# Nanobody variants against a YCII-related domain-containing protein

The target was a YCII-related domain-containing protein from Alphaproteobacteria.

Target sequence: MSKFIYVYHGGSKPESEAEQQRVMAAWGAWMEGLGAKLVDGGAPVGLSKTVSASGTADDGGANPISGYSMVDAANHAEAAKMAEGCPIIEDGGSVEVAEVLSM

Starting nanobody, numbered sequentially along its chain: QVQLVETGGGLVQPGGSLRLSCTASGFTSRYNYMYWVRQAPGKGLEWLSGIIVAFGFESYARSVKGRFTISRDNAKNTLYLQMNSLQPDDTAVYFCVKDNGKSGGDMEDDYWGQGTQVTVSS

Backbone model:
């Protein structure tokens, strides 16, 4: 088992209470289905800043993070397959899947 | 056999506060969606607030935002609703609900407690 980070990008904010309920239920169902492999449910995140040698930019670049989670999976392909059911994908977003390297 | 048991309802004066508790059993997931719904006399079901603890999601209906706070104690497997600044319009039976974990289901297909009566009256 290795640890992978899911970095969420994009997605839409629900505009009605009915949509809020549907979105909450969809995320809950997906996370419940991941079970023990979901080791840190993570959180949504706010707007990004980017700090570099040239200073601080008030954005996250071309594809800012909108949230994260952490999972255990046997390999990168399994971690990516587990992410296919993420509700953010139907909401126009994506899940970036990267291995957390052991040092 | 998911079971949900609400407590903490009762009679309170306008402007008062109550804390509802929902003790849950029959499931072990750390990552599930639970929520509160109420039904006032002669009215339909009104979703109030939901929480997915593991993802840090809390959401509130406009009618209760700023007055009600949802929380969960995973060690006690207990869901809470802190209700402040209660008004007569908050009089209802309050239900604790756990999402059934299936995509596309309606609220009535979820697991429901028996409900607890909250009455706000002067």
């Amino acid at each position: 088992m290795s640890k992978f980070i899911y970095v969420y990008h994009g997605g839409s904010k629900p505009e009605s209470e009915a949509e809020q309920q549907r979105v909450m239920a969809a995320w809950g169902a997906w996370m419940e289905g991941l079970g023990a492999k979901l080791v840190d449910g993570g959180a949504p995140v706010g707007l990004s800043k980017t700090v570099s040698a040239s200073g601080t930019a008030d954005d996250g670049g071309a594809n800012p993070i909108s949230g994260y989670s952490m999972v255990d999976a046997a390999n990168h392909a399994e971690a990516a397959k587990m992410a296919e059911g993420c509700p953010i994908i139907e909401d126009g977003g994506s899940v970036e899947v990267a291995e957390v390297l052991s040092m | 056999q998911v079971q949900l048991v609400e407590t903490g309802g009762g009679l309170v004066q306008p402007g008062g506060s109550l804390r509802l508790s929902c003790t849950a059993s029959g499931f072990t997931s750390r990552y599930n969606y639970m929520y509160w719904v109420r039904q006032a006399p002669g009215k339909g079901l009104e979703w109030l607030s939901g929480i997915i603890v593991a993802f840090g999601f809390e959401s509130y209906a406009r009618s209760v935002k700023g007055r009600f706070t949802i929380s969960r104690d995973n060690a006690k497997n207990t869901l809470y609703l802190q209700m402040n600044s209660l008004q007569p319009d908050d009089t209802a039976v309050y239900f604790c609900v756990k999402d059934n974990g299936k995509s596309g289901g309606d609220m009535e297909d979820d697991y429901w407690g028996q409900g607890t009566q909250v009455t706000v009256s002067s």

Every structure and every verdict on binding here was predicted by computer, not measured.

## 1. S59V

Let's begin in the binder's CDR2 with S59V, which was inferior to the starting design by the score. Serine had hydrogen-bonded to target Q20 and rested against target M24. Valine kept the M24 contact but had no hydroxyl to offer, so the lost bond was the likely cost. The start remained the running best.

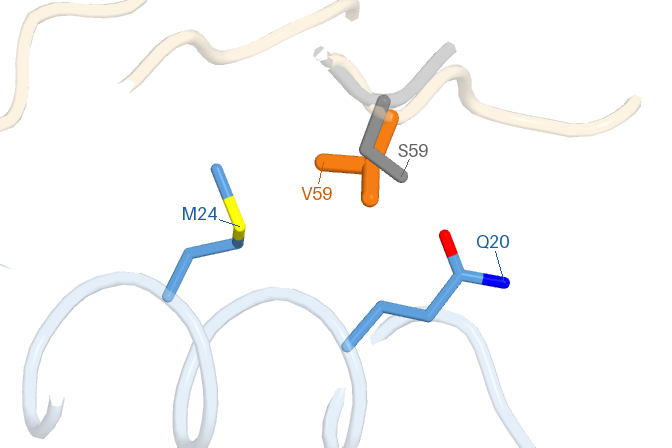
S59V beside target Q20 and M24, with the old side chain gray, the new one orange and target residues blue. Throughout, dashed lines are the polar contacts of just the one model drawn; the text follows the consensus of the predictions, so the two can differ.

## 2. G101P

Over in CDR3, G101P was superior by the score and became the running best. Glycine had only grazed target A29 and E32, whereas proline settled against A29. Its ring probably gave that helix some nonpolar surface to meet, and may also have steadied the binder's loop.

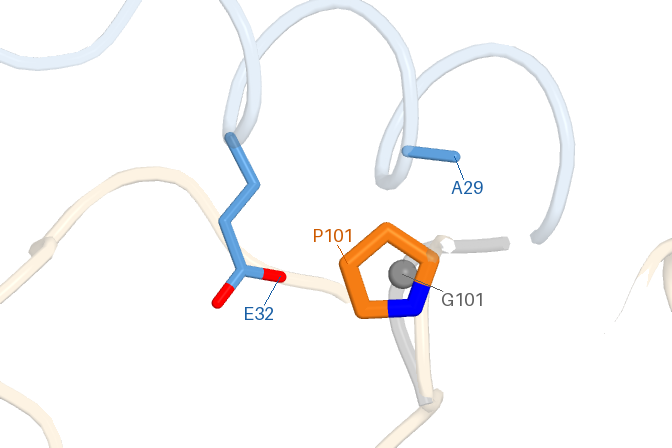
G101P with target A29 and E32.

## 3. G50A

The CDR2 replacement G50A came out far inferior by the score and was dropped. Glycine had just brushed target M24, and with alanine the binder could not be placed reliably. Why would one methyl group matter so much? Perhaps there was no room for it, or the backbone needed glycine's flexibility.

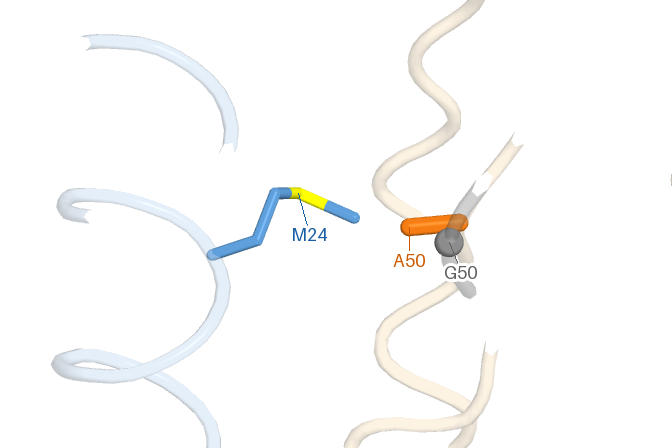
G50A near target M24.

## 4. I52L

With I52L, also in CDR2, the score was about level, and isoleucine stayed. It had lain against target M24, W27 and G28, while leucine missed G28. Elsewhere, binder S59 gained contact with target Q20 and binder W47 lost target E17. The site appeared to tolerate either hydrophobic shape.

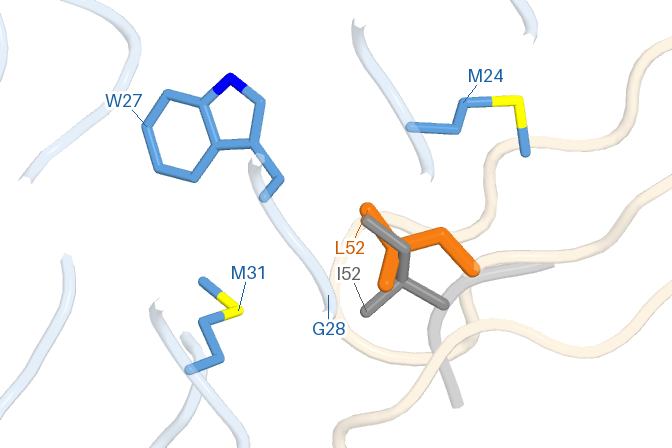
I52L among target M24, W27, G28 and M31.

## 5. I52T and F55T

Two CDR2 replacements, I52T and F55T, together proved far inferior by the score. I52 had covered target M24, W27 and G28, and F55 had spanned target W27, M31 and the loop from G41 to P44. The threonines gave no dependable complex and were discarded. Small polar side chains probably served this largely nonpolar patch poorly, though we cannot divide the blame.

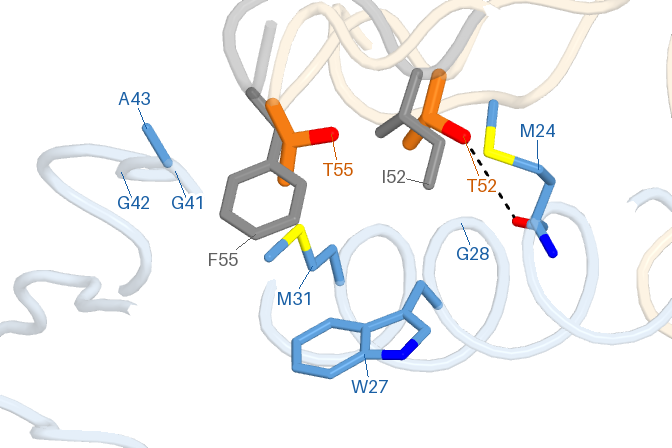
I52T and F55T with target M24, W27, G28, M31 and G41 to A43.

## 6. N32Q and S59D

This step paired N32Q in CDR1 with S59D in CDR2, and by the score it was far inferior. Binder N32 had touched target E32, and S59 had hydrogen-bonded to target Q20. Afterwards the binder's placement was uncertain, leaving no trustworthy contacts to explain the fall. Neither replacement was kept.

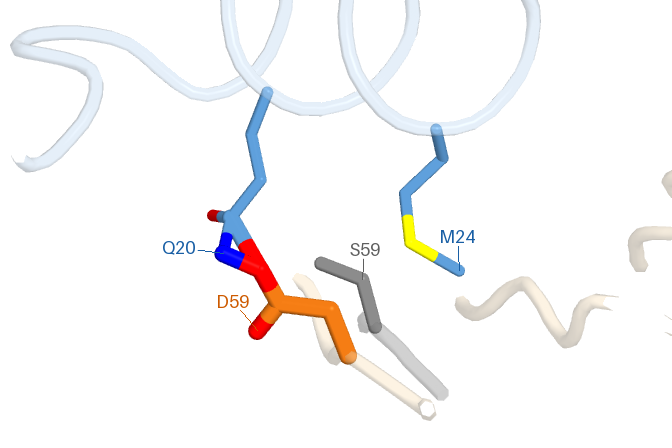
S59D beside target Q20 and M24.

## 7. Y35L

Y35L, in CDR1, was inferior by the score, so tyrosine stayed. Both side chains merely skimmed target Q21, which explained little. Farther off, binder F55 lost target W27 while binder S59 gained contact with target Q20. Tyrosine may have been supporting the binding face indirectly.

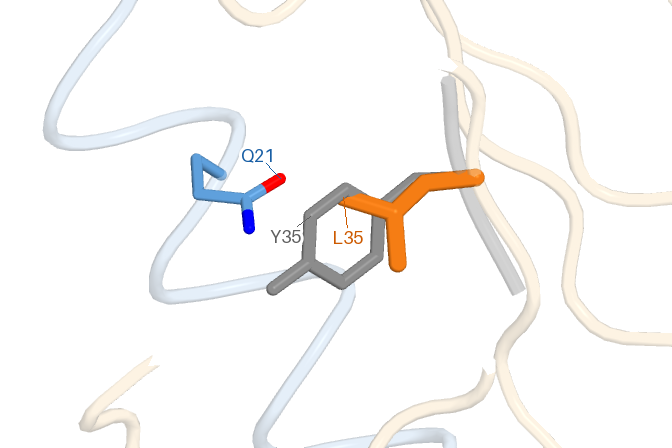
Y35L near target Q21.

## 8. D99A

Next came D99A in CDR3, superior by the score and carried forward. Aspartate had sat against target A25. Alanine only grazed target E32, and binder F55 lost target W27, so added contact was not the explanation. One possibility is that removing a negative charge near the acidic E32 helped.

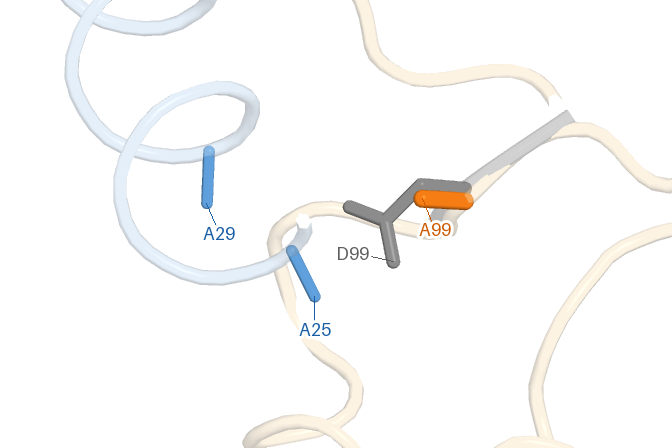
D99A with target A25 and A29.

## 9. Y33R

In CDR1, Y33R left the design far inferior by the score and was set aside. Tyrosine had hydrogen-bonded to target Q21 and lain along target Q21, M24 and A25. Arginine yielded no reliable arrangement of the two chains. A flexible, charged side chain was presumably a poor substitute for a ring on this helix.

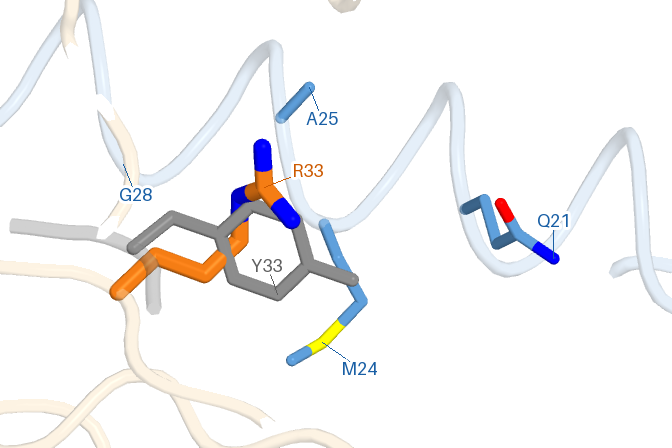
Y33R with target Q21, M24, A25 and G28.

## 10. Y31A and N32H

Together, the CDR1 replacements Y31A and N32H roughly tied with the running best by the score and were not adopted. Y31 had touched target M31, L38 and G41, with hydrogen bonds to the backbones of target E32 and G41. Alanine kept only M31. Histidine, however, met target E32 more fully than asparagine had. Binder F55 also traded target G41 for Y8 and W27, and binder S59 reached target M24, so gains may have offset losses.

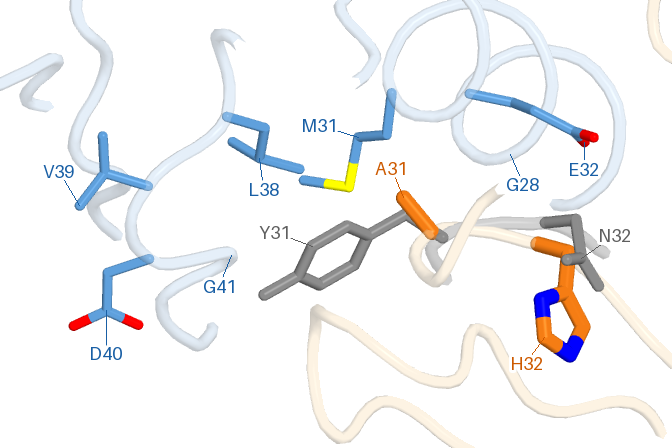
Y31A and N32H with target G28, M31, E32 and L38 to G41.

## 11. I51W and P101Y

Combining I51W in CDR2 with P101Y in CDR3 gave a design far inferior by the score, and both were dropped. Isoleucine had scarcely reached target M24, while proline had rested on target A29 and E32. No convincing complex emerged. Either bulky ring might have crowded its surroundings, or the loop might have missed proline's rigidity.

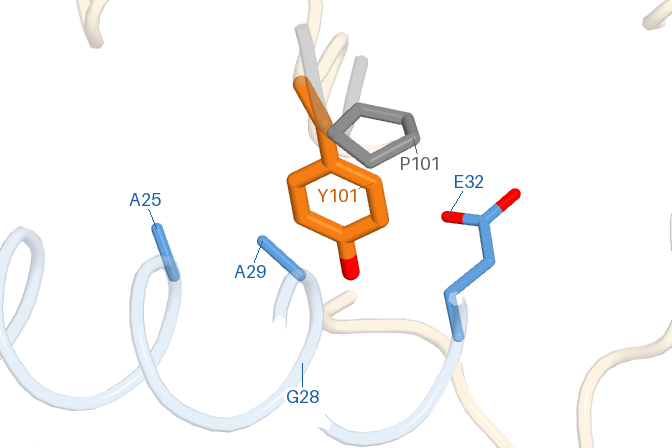
P101Y with target A25, G28, A29 and E32.

## 12. Y35H and I51Y

Y35H in CDR1 came with I51Y in CDR2, and the pair was inferior by the score. Their faint contacts, with target Q21 and M24 respectively, persisted. But binder S29 lost target E32, and binder Y31 lost its contact and hydrogen bond with target G41. New contacts from F55 to target Y8, and from S59 to target Q20 and M24, apparently did not compensate. The running best stood.

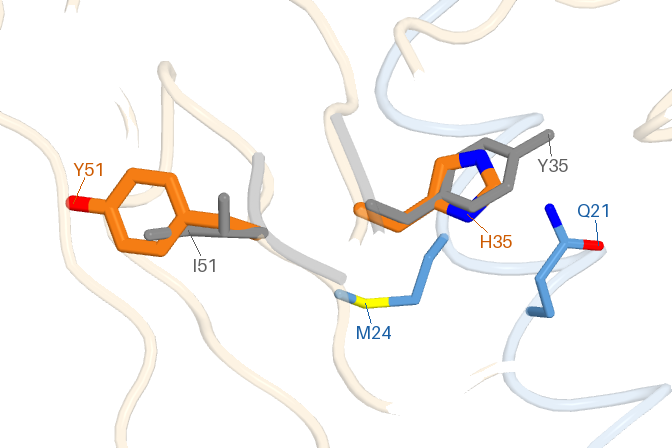
Y35H and I51Y near target Q21 and M24.

## 13. N32Y

By the score, N32Y in CDR1 was superior, and it joined the running best. Asparagine had by now been only brushing target E32, whereas tyrosine leaned against it. Binder S29 gained a hydrogen bond to that glutamate, binder R30 gained one to the backbone of target V39, and I52 reached target G28. The ring seems to have helped seat the whole loop.

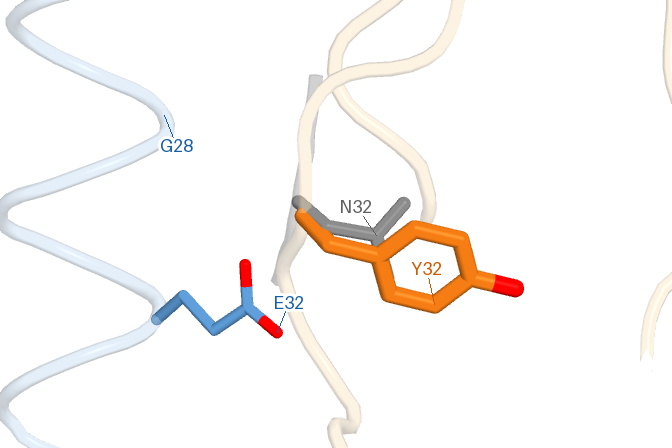
N32Y beside target G28 and E32.

## 14. Y33W

One position along, Y33W was inferior by the score and was not kept. Both rings met target M24 and A25, and binder S59 even added contact with target Q20. The contacts did not explain this result, though the larger ring may have fitted less comfortably.

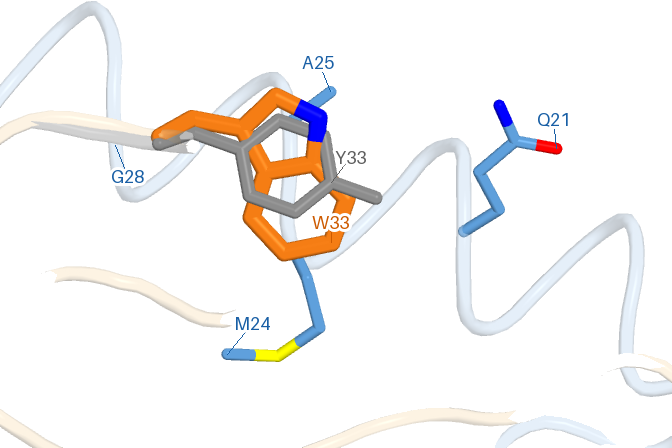
Y33W with target Q21, M24, A25 and G28.

## 15. Y31G and F57M

Y31G in CDR1 and F57M in CDR2 were jointly superior by the score, and both went forward. Glycine gave up tyrosine's contacts with target M31, L38 and G41 but made a backbone-to-backbone hydrogen bond with target E32. Methionine kept phenylalanine's contact with target M24 and added W27.

Around them, binder R30 gained a hydrogen bond to the backbone of target L38, F55 exchanged target G41 for Y8 and W27, and I52 lost target G28. Removing the rings may have let their neighbors settle, but neither replacement can take the credit alone.

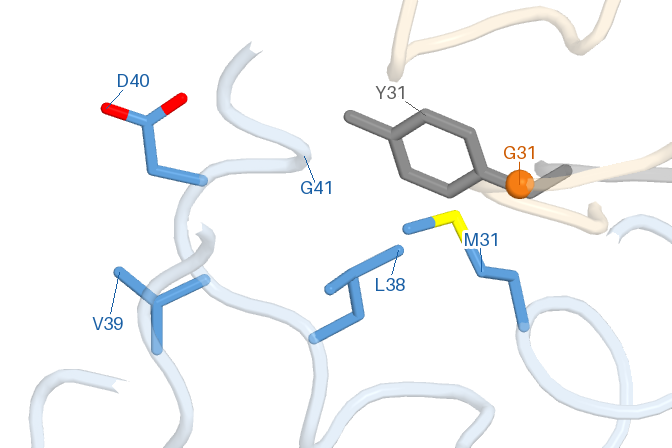
Y31G with target M31 and L38 to G41.

## 16. Y33F and F55R

Now consider Y33F in CDR1 with F55R in CDR2, a pair that was far inferior by the score and was discarded. Phenylalanine preserved tyrosine's contacts with target M24 and A25. Arginine hydrogen-bonded to target S69 and the G41 backbone but lost target G42 and P44. Binder Y32 also lost target E32 and M57 lost target W27, although I52 regained target G28. This step alone could not separate the two effects.

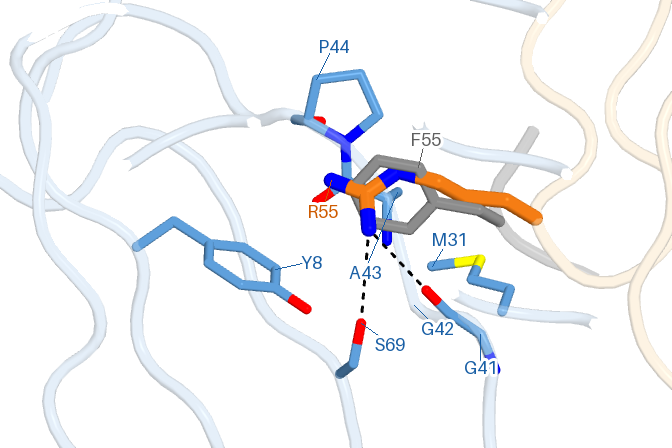
F55R among target Y8, M31, G41 to P44 and S69.

## 17. Y32Q

Back in CDR1, Y32Q proved inferior by the score, and tyrosine was retained. Glutamine hardly reached target E32, where the ring had rested, and binder G31 lost its backbone hydrogen bond to that residue. Again, the ring appeared to help hold the loop against the helix.

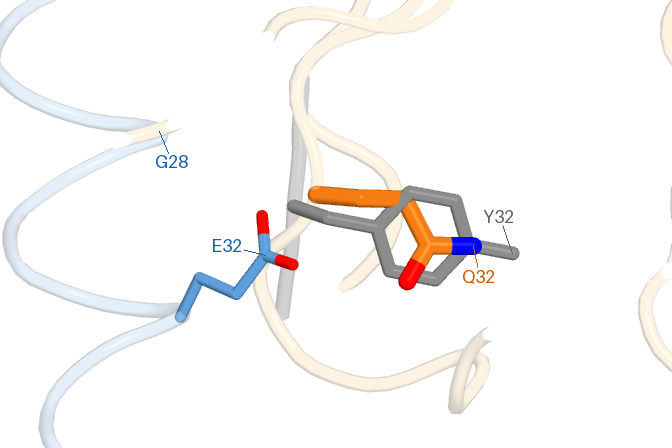
Y32Q beside target G28 and E32.

## 18. F55R

What about F55R by itself? It was inferior by the score and was not kept. Arginine hydrogen-bonded to target S69 and the backbones of target G41, A43 and Y68, but lost phenylalanine's contacts with target Y8 and G42. Those bonds probably did not repay the cost of burying a charge. The fall was smaller than in step 16, suggesting that Y33F had carried its own penalty there.

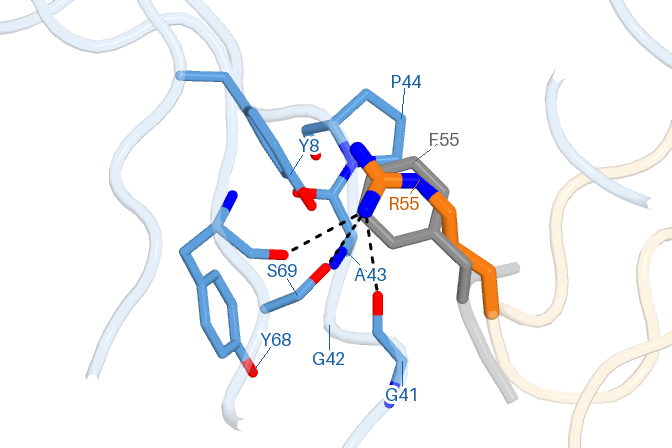
F55R with target Y8, G41 to P44, Y68 and S69.

## 19. G31F

G31F put a ring back into CDR1, and the result was inferior by the score. Phenylalanine touched target M31, L38 and G41, but glycine's backbone bond to target E32 disappeared. Binder F55 traded target Y8 for G41, while W47 gained contact with target Q20 and a hydrogen bond to Q21. Bulk here may have shifted the loop unfavorably, and glycine stayed.

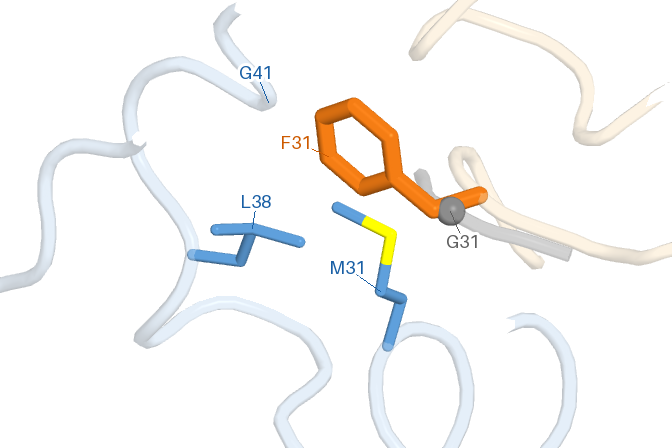
G31F with target M31, L38 and G41.

## The overall best and what this target wants

The best design was the one from step 15, carrying Y31G, N32Y, F57M, D99A and G101P. It was far superior to the start by the score, and its interface was predicted with confidence.

Final sequence: QVQLVETGGGLVQPGGSLRLSCTASGFTSRGYYMYWVRQAPGKGLEWLSGIIVAFGMESYARSVKGRFTISRDNAKNTLYLQMNSLQPDDTAVYFCVKANPKSGGDMEDDYWGQGTQVTVSS

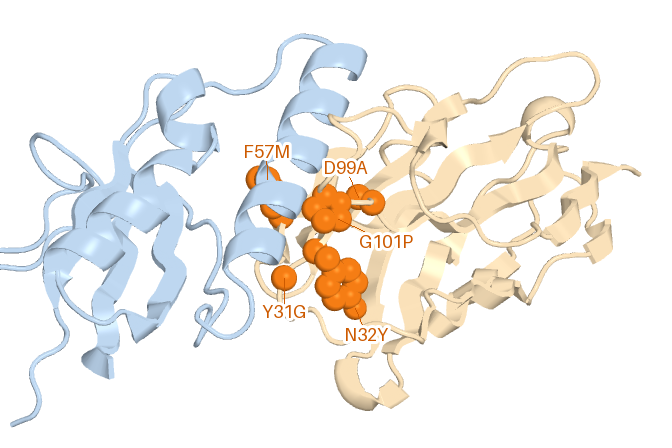
The whole final complex, with the target pale blue, the binder pale orange and side chains that differ from the start as orange spheres.

So what should we take away? The predictions favored a hydrophobic center in CDR2: phenylalanine at 55 against target Y8, W27, M31 and G42 to P44, with isoleucine or leucine at 52 over target M24 and W27. Methionine at 57 shared that patch, although it was never tested alone.

Along the target's helix, they favored tyrosines at binder positions 32 and 33, proline at 101, alanine over aspartate at 99, and serine at 59 for its bond to target Q20. Target E32 was a hub, forming a salt bridge with binder K98 and hydrogen bonds with S29 and the G31 backbone. Nearby, binder R30 held the backbone of target L38 and V39.

The predictions argued against arginine at binder position 33 or 55, tryptophan at 33, phenylalanine in place of G31, and even alanine in place of G50. Both variants that replaced Y35 also fell behind. For predicted binding to this target, extra hydrogen bonds did not guarantee an improvement, and a residue with little direct contact was not necessarily free to change.